# Minibinder design review: small ribosomal subunit protein bS6

The target is the bacterial small ribosomal subunit protein bS6.

Target sequence: MRSYELMIIHRPELAEADVRTAVGQAEQALKANGAEITNTEFWGKRRFAYEIDHLNEGYYSVLAFNAEGGASDQVERALSISDAVVRHKVIRMDNRKRVPSA

Starting binder sequence: GNEFAGASLAEMKKLVREVRHALEIVMNAYDDIKDKKDQKRLMILAKRMMRLIKIAEREIAKGVEDKEKMYRLLEEKGKLQAEFMQIMMAN

Folding the sequences together gives this model.
């Protein structure tokens, strides 16, 4: 059992309610693959610091979950082919890593 | 009134939660970023996040009395969130 973070950028022209629904679907898909969702944050629409795919803004969401390895594979495939998703990334959290020097 | 003050307090607490969550991800990912320019940007970002959390926690302790400062902190949060996501997605 490991801790993971799923980060998603959705297209800006979507209605906020539709983005929230899509994030909920990602949550349910993670659960269906054995994940325990520990935190879901909807950051809302943000202007990008630099252009991505000819876009200047998008919706940011972050989902924290605990799972065995491979639990996010199906959700990642679905996100990669979704026309609504600009980018996504899953990171495995390693709580033994040191913080950078201040 | 109090309804406005309560909403401001909730918004500042949300700011702290979101920035702290992003900072945890940054700390985890820092040594794994191969692009040296982006790694340096993450270090600077982490320091800005830590400072923002500290300032926001002080405002929460005061009851979020300074509305203009609250808006400046919310603006900084948005900038940090945007830069964070772009660095993470690029690496």
């Amino acid at each position: 059992m490991r801790s993971y973070e799923l980060m998603i950028i959705h297209r800006p022209e979507l209605a906020e309610a539709d983005v929230r629904t899509a994030v909920g679907q990602a949550e349910q898909a993670l659960k269906a693959n054995g994940a325990e969702i520990t935190n879901t944050e909807f950051w809302g629409k943000r202007r990008f610091a630099y252009e991505i795919d000819h876009l200047n803004e998008g919706y940011y969401s972050v989902l924290a979950f605990n799972a065995e390895g491979g639990a996010s594979d199906q959700v990642e495939r679905a996100l990669s082919i979704s026309d609504a998703v600009v980018r996504h990334k899953v990171i495995r959290m390693d709580n033994r890593k040191r913080v950078p020097s201040a | 009134g109090n309804e406005f003050a309560g909403a401001s307090l909730a918004e500042m607490k949300k700011l702290v939660r979101e920035v702290r969550h992003a900072l945890e991800i940054v700390m985890n990912a820092y040594d794994d970023i191969k692009d040296k320019k982006d790694q340096k940007r993450l270090m600077i970002l982490a320091k800005r996040m830590m400072r923002l959390i500290k300032i926001a926690e002080r405002e929460i302790a005061k009851g979020v009395e300074d509305k203009e400062k609250m808006y400046r902190l919310l603006e900084e949060k948005g900038k940090l969130q945007a830069e964070f996501m772009q660095i993470m997605m690029a690496n």

All structures and changes in binding described here are computational predictions, not laboratory measurements.

## N28W/F84L/M85Y/M89Y

This variant ranks far lower than the starting design, which remains the current lead. In the lead, binder N28 on helix 1 hydrogen-bonds to the backbone of target R92 and D94. On helix 3, binder F84, M85 and M89 together cover a hydrophobic patch around target M7, I9 and W43. The variant cannot be placed reliably on the target. The added aromatic rings may crowd the interface, but no single mutation can be blamed.

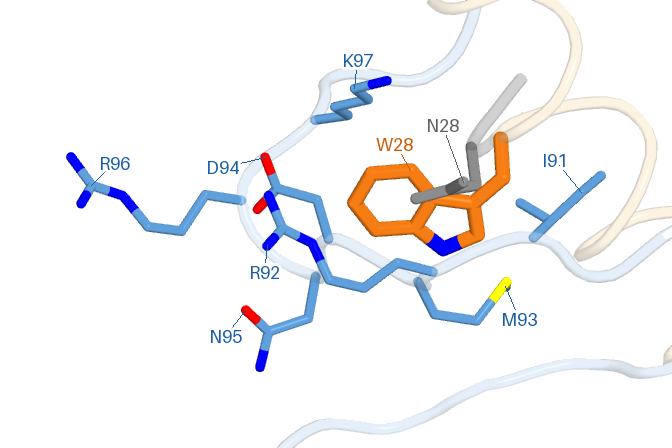
N28W, overlaid on the earlier design's pose near target R92, M93 and D94, with the old side chain gray, the new one orange and target residues blue. Each close-up shows one of several predicted models, with close polar atoms joined by dashes; the description keeps to bonds found in a majority of the models.

## E18N/Q86Y/M89E/N91Q

The modelled interface deteriorates sharply. In the lead, binder E18 rests on target W43, binder Q86 fits against the target loop from F48 to I52, and the backbone of binder N91 hydrogen-bonds to target K89. M89E puts a charge where methionine meets target M7 and I9, a plausible cost, though the prediction gives no dependable arrangement in which to check it.

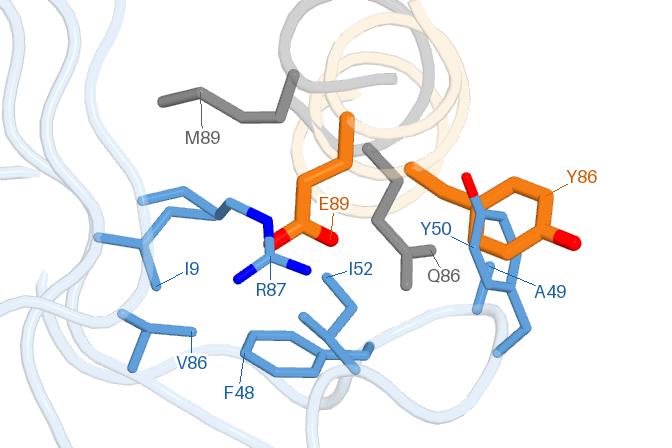
M89E and Q86Y, overlaid on the earlier design's pose, with target I9, F48, Y50 and R87.

## E18Q/M85A

This pair is expected to make a weaker binder. Binder M85 lies against target M7, I9, W43 and Y60, and alanine is too short to cover the same surface, while glutamine removes the charge at binder position 18. The variant's placement is uncertain, so neither lost packing nor lost charge is established as the cause.

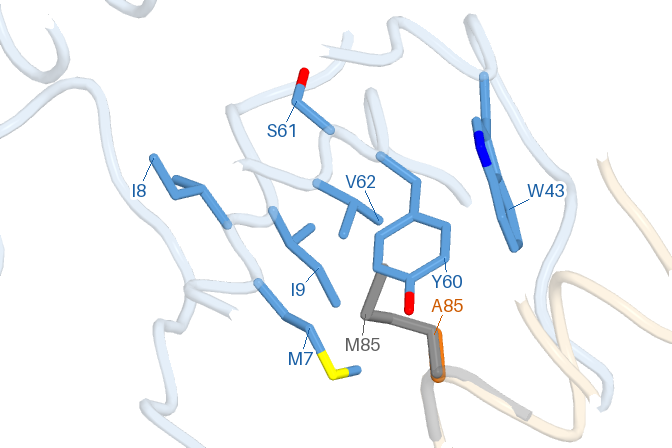
M85A beside target M7, I9, W43 and Y60.

## Y30W

Y30W comes out far behind in the prediction. Binder Y30, on helix 1, has no consistent contact with the target, yet the tryptophan variant yields no trustworthy complex. The contacts do not explain this.

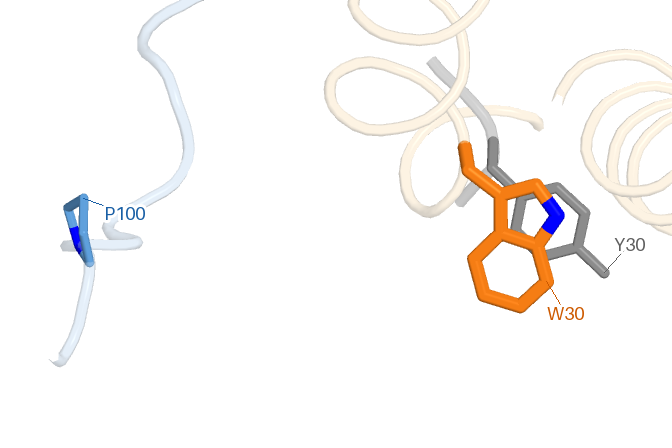
Y30W with target P100.

## R41I

R41I ranks level with the current lead and is not kept. Binder R41, on helix 2, only grazes target Y50, and isoleucine makes no lasting contact, so the position appears to contribute little.

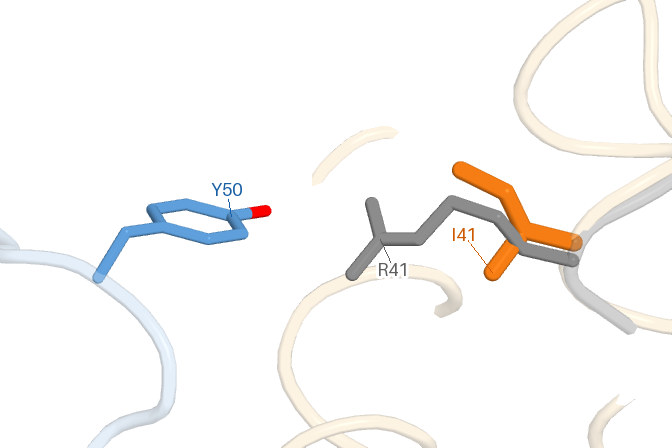
R41I with target Y50.

## I25Y

The I25Y variant is expected to be a much weaker binder. Binder I25, on helix 1, sits against target E5 and M93, and with tyrosine there the model finds no convincing binding mode. A reasonable inference is that the space suits a compact aliphatic side chain and cannot take a long, rigid ring with a polar tip.

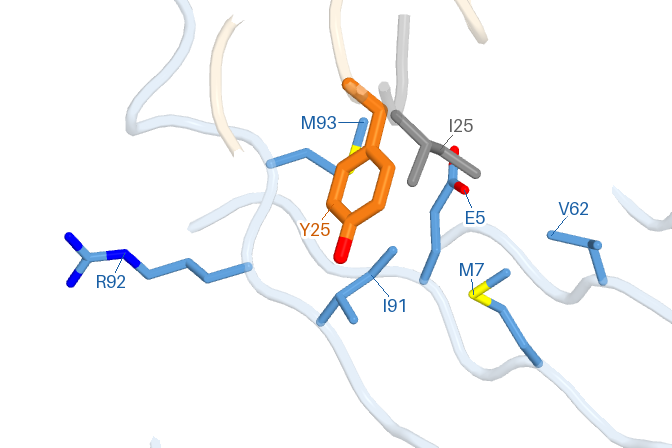
I25Y among target E5, M7, I91 and M93.

## A22M/Q86M

The ranking is essentially unchanged, and the starting design remains the lead. Binder M22 contacts target W43, as alanine does. Binder M86 keeps the packing against target F48, A49, Y50 and I52 but lacks the amide that hydrogen-bonds to that loop's backbone. Elsewhere, binder E18 leaves target W43 and binder L23 reaches target V99. Either the hydrogen bonds are dispensable or other changes offset their loss.

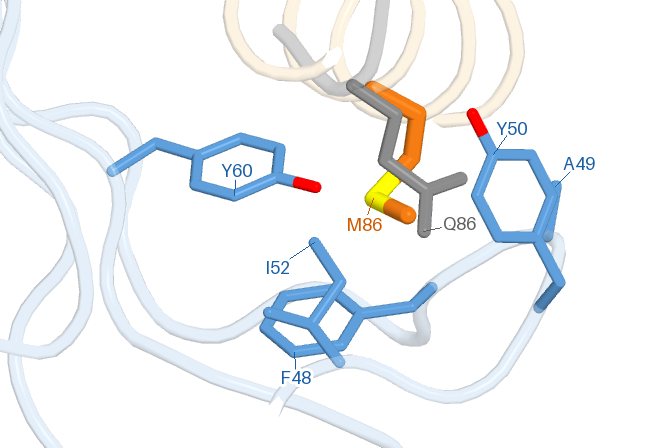
Q86M beside target F48, A49, Y50 and I52.

## E57K

With E57K the modelled interface improves greatly, and this variant becomes the current lead. Binder E57, on helix 2, has no regular target partner, and lysine only brushes target S101 and A102 at the C-terminus. On helix 1, binder L23 and E24 gain packing against target V99 and binder E18 against target E41, while binder M27 loses target P100.

The target's tail carries K97 and R98, so simple charge attraction is not an obvious explanation. Lysine may favor the terminal carboxylate or a different seating of the tail, but its faint contacts alone do not account for so large a gain.

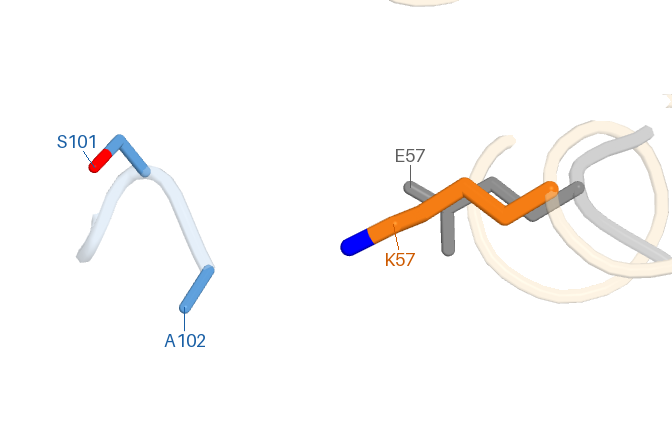
E57K with target S101 and A102.

## F84Y

F84Y ranks far worse than the new lead. Binder F84 presses against target M7 and W43, and the tyrosine variant has no reliable docked position. The only addition is a hydroxyl, which probably either clashes or is buried without a hydrogen-bond partner.

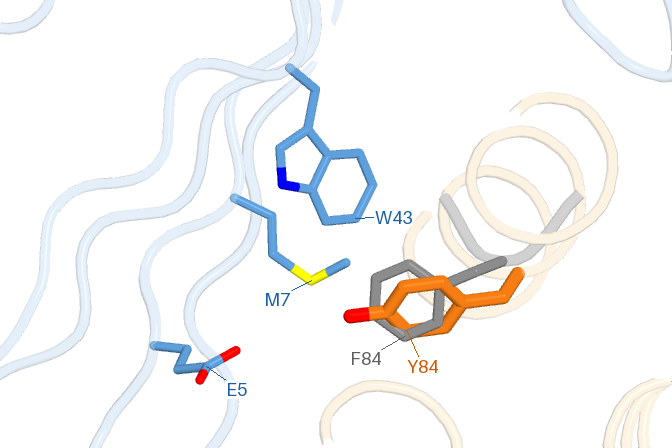
F84Y near target E5, M7 and W43.

## R17K/M85V

This variant comes out behind in the prediction. Binder position 17 stays at the fringe, near target E41, with either side chain. Binder V85 retains target I9, W43 and Y60 but no longer reaches M7, and binder I25 loses its contacts with target M7 and I91. Thinner packing around target M7 may contribute, although the two mutations are not separated.

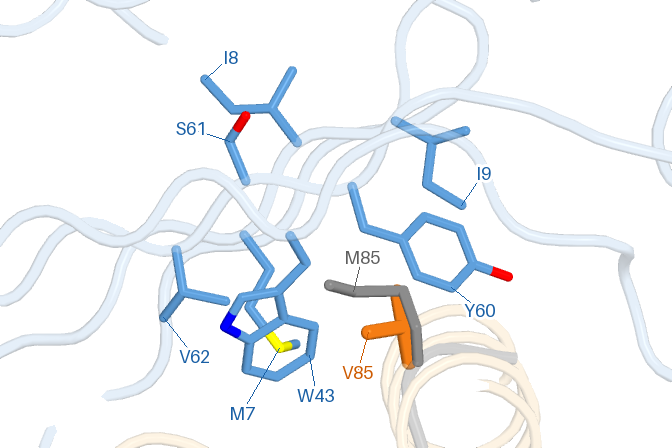
M85V beside target M7, I9, W43 and Y60.

## M88L

The modelled interface deteriorates with M88L. Binder M88, near the end of helix 3, contacts target M7 and I91, and its backbone hydrogen-bonds to target K89. Leucine keeps only M7. Helix 1 also loses contacts, including the hydrogen bond from binder H21 to target N39. Both side chains are hydrophobic, so methionine's longer, unbranched shape is probably what matters.

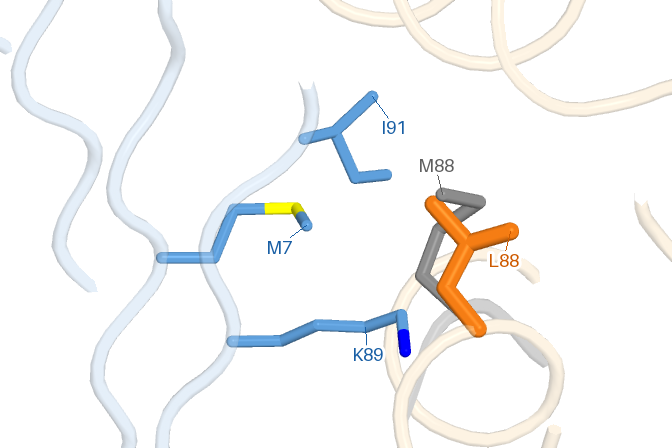
M88L with target M7, K89 and I91.

## M70A

M70A makes no appreciable difference to the ranking and is not carried forward. Neither side chain at this helix 3 position engages the target consistently, which fits a neutral result.

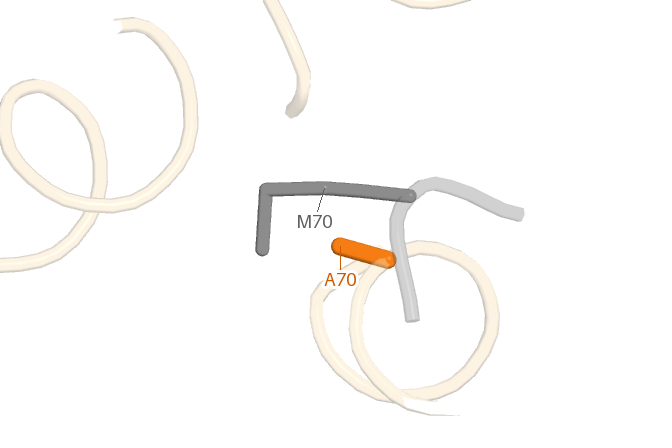
M70A, with no target residue near enough to be drawn.

## E18Q/M89F

This variant ranks lower than the current lead. Binder F89 keeps methionine's contacts with target M7, I9, R87, H88 and K89 but loses I8, suggesting that a rigid ring fits less deeply. Binder Q18 holds target W43 and gives up E41, which also loses its hydrogen bond to binder H21. Either mutation could be responsible.

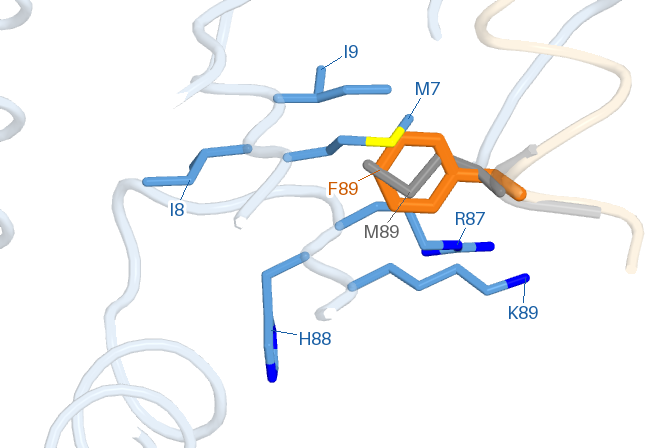
M89F among target M7, I8, I9, R87, H88 and K89.

## N28M/Q86L

The result is expected to be a much weaker binder. Both new side chains still pack, binder M28 against target M93, D94 and N95, and binder L86 against the target loop around Y50. Neither can reproduce the amide hydrogen bonds to the backbone of target D94, A49 and Y50. Since A22M/Q86M loses the loop bonds without a net penalty, the likelier causes are the change at position 28, leucine's branched shape, or losing both anchors together.

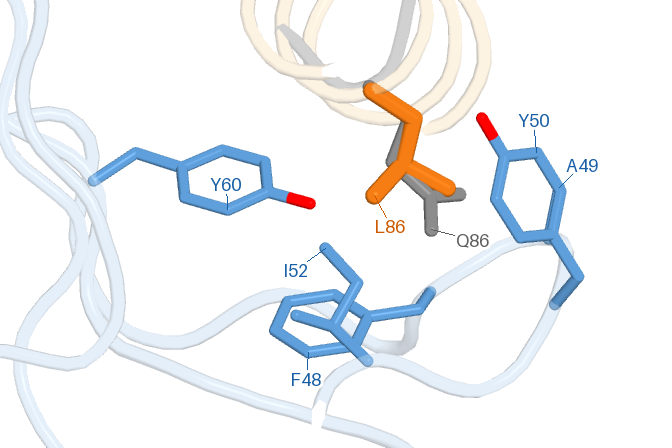
Q86L beside target F48, A49, Y50 and I52.

## Q86L/M89S

This pair falls far behind in the prediction. Leucine again removes the amide at binder position 86, and serine replaces the methionine reaching target M7, I8 and I9 with a short polar group. The variant has no well-defined placement, plausibly because neighboring anchors on helix 3 are disrupted at once.

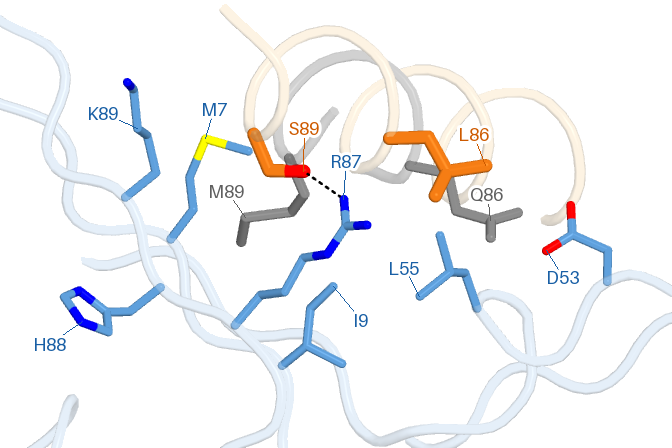
M89S and Q86L with target M7, I9, R87 and K89.

## E18Q/M85I

The variant ranks on a par with the current lead and is not adopted. Binder I85 loses target M7, retains I9, W43 and Y60, and adds R46 and F48. Binder Q18 keeps only target W43. New salt bridges, from binder R17 to target E41 and binder D31 to target K97, may balance the hydrogen bonds that binder H21 loses to target N39 and E41.

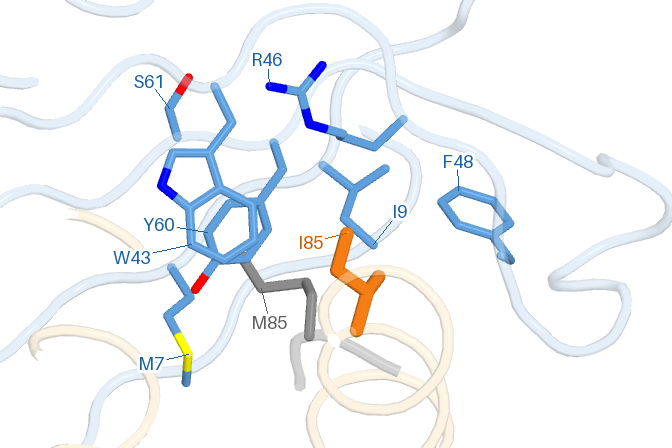
M85I among target I9, W43, R46, F48 and Y60.

## E18N

On its own, E18N ranks far lower. Binder E18 lies along target E41 and W43, whereas asparagine, one methylene shorter, only skims E41. Glutamine keeps the W43 contact and is tolerated alongside M85I, so length seems more important than charge. That explanation is incomplete, because A22M/Q86M also loses this W43 contact and holds its rank.

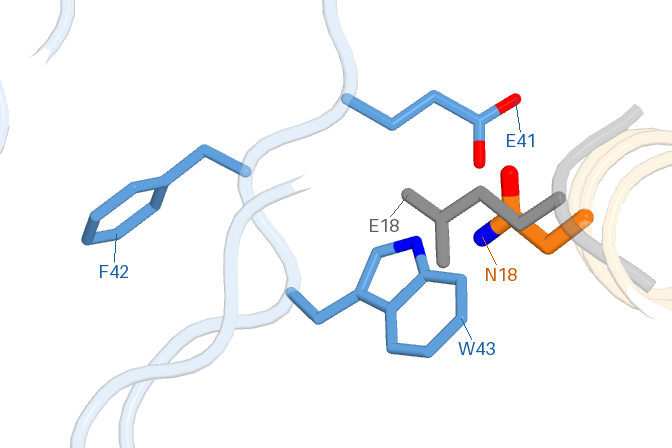
E18N near target E41, F42 and W43.

## A29T/Y30K/K54R/M85G

This variant comes out ahead in the prediction and becomes the current lead. Binder T29 lightly touches target I91, binder R54 just reaches target A102, and binder K30 has no stable partner. Binder G85 gives up methionine's packing, leaving only glancing contact with target M7 and Y60.

New hydrogen bonds link the backbone of binder A82 to target Y60, and binder N28 to the backbone of target K97. Glycine might let helix 3 settle closer, but the variants carrying alanine or valine here rank worse, so smaller is not generally better. The gain can be assigned only to the four mutations together.

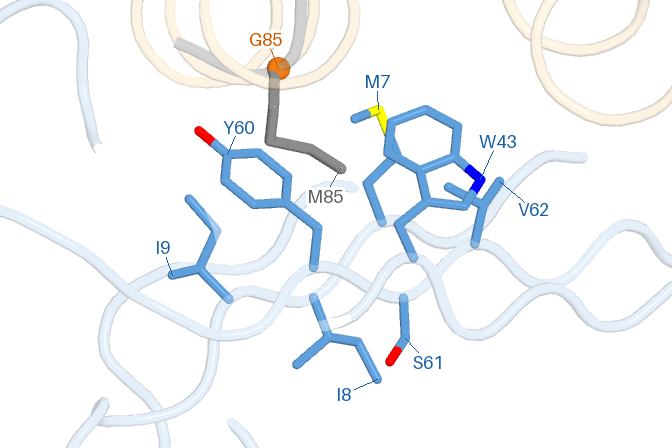
M85G beside target M7, I9, W43 and Y60.

## K13R/L15Q

This variant is expected to be a stronger binder and takes over as the current lead. Neither helix 1 position contacts the target steadily, before or after. Elsewhere, binder E83 gains packing against target A49 and binder E18 returns to target E41 despite their like charges, while binder N28 loses its hydrogen bond to target K97. Any effect seems indirect, and the contacts leave it unexplained.

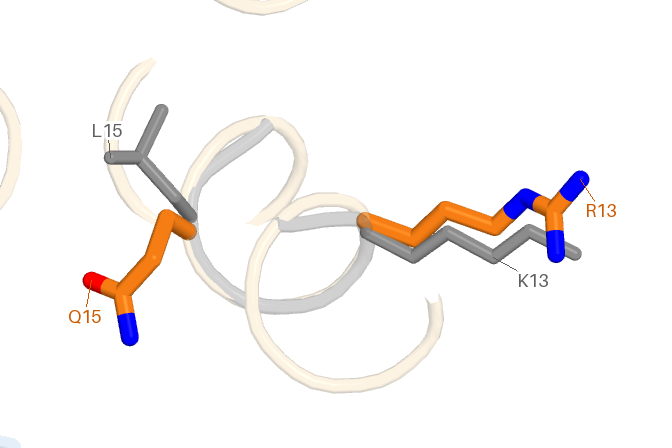
K13R and L15Q, with no target residue near enough to be drawn.

## K13R/L15Q/A29T/Y30K/K54R/E57K/M85G

The best design overall carries these seven mutations. It ranks far higher than the starting design, and its interface is predicted with confidence.

Final binder sequence: GNEFAGASLAEMRKQVREVRHALEIVMNTKDDIKDKKDQKRLMILAKRMMRLIRIAKREIAKGVEDKEKMYRLLEEKGKLQAEFGQIMMAN

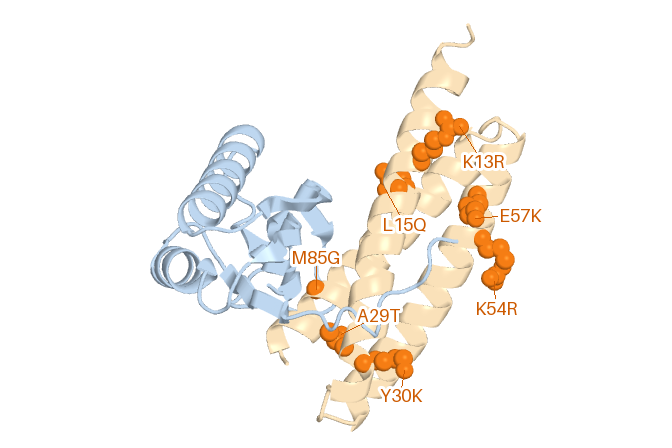
The whole final complex, with the target pale blue, the binder pale orange and side chains that differ from the start as orange spheres.

## What bS6 wants from a binder

The predictions favor a hydrophobic face on helix 3, with binder F84, M88 and M89 covering target M7, I9, W43 and I91. Shape appears critical, since even F84Y and M88L rank worse. Every variant replacing M89 also falls behind, though always with other mutations present. Binder position 85 is less clear, accommodating methionine, isoleucine or glycine depending on context.

On helix 1, they favor a compact hydrophobe at binder position 25 and a side chain of glutamate's length at 18. Polar anchors persist in the best design: binder H21 bonds to target E5, N39 and E41, binder Q81 to target R46, and the amides of binder N28 and Q86 to target loop backbones. Near the target's C-terminal tail, lysine at binder position 57 is the only gain traced to a single mutation.

The predictions disfavor larger aromatics at binder positions 25 and 30, a hydroxyl at 84, shortening at 18, leucine at 88, and replacing both amides at 28 and 86 with hydrophobes.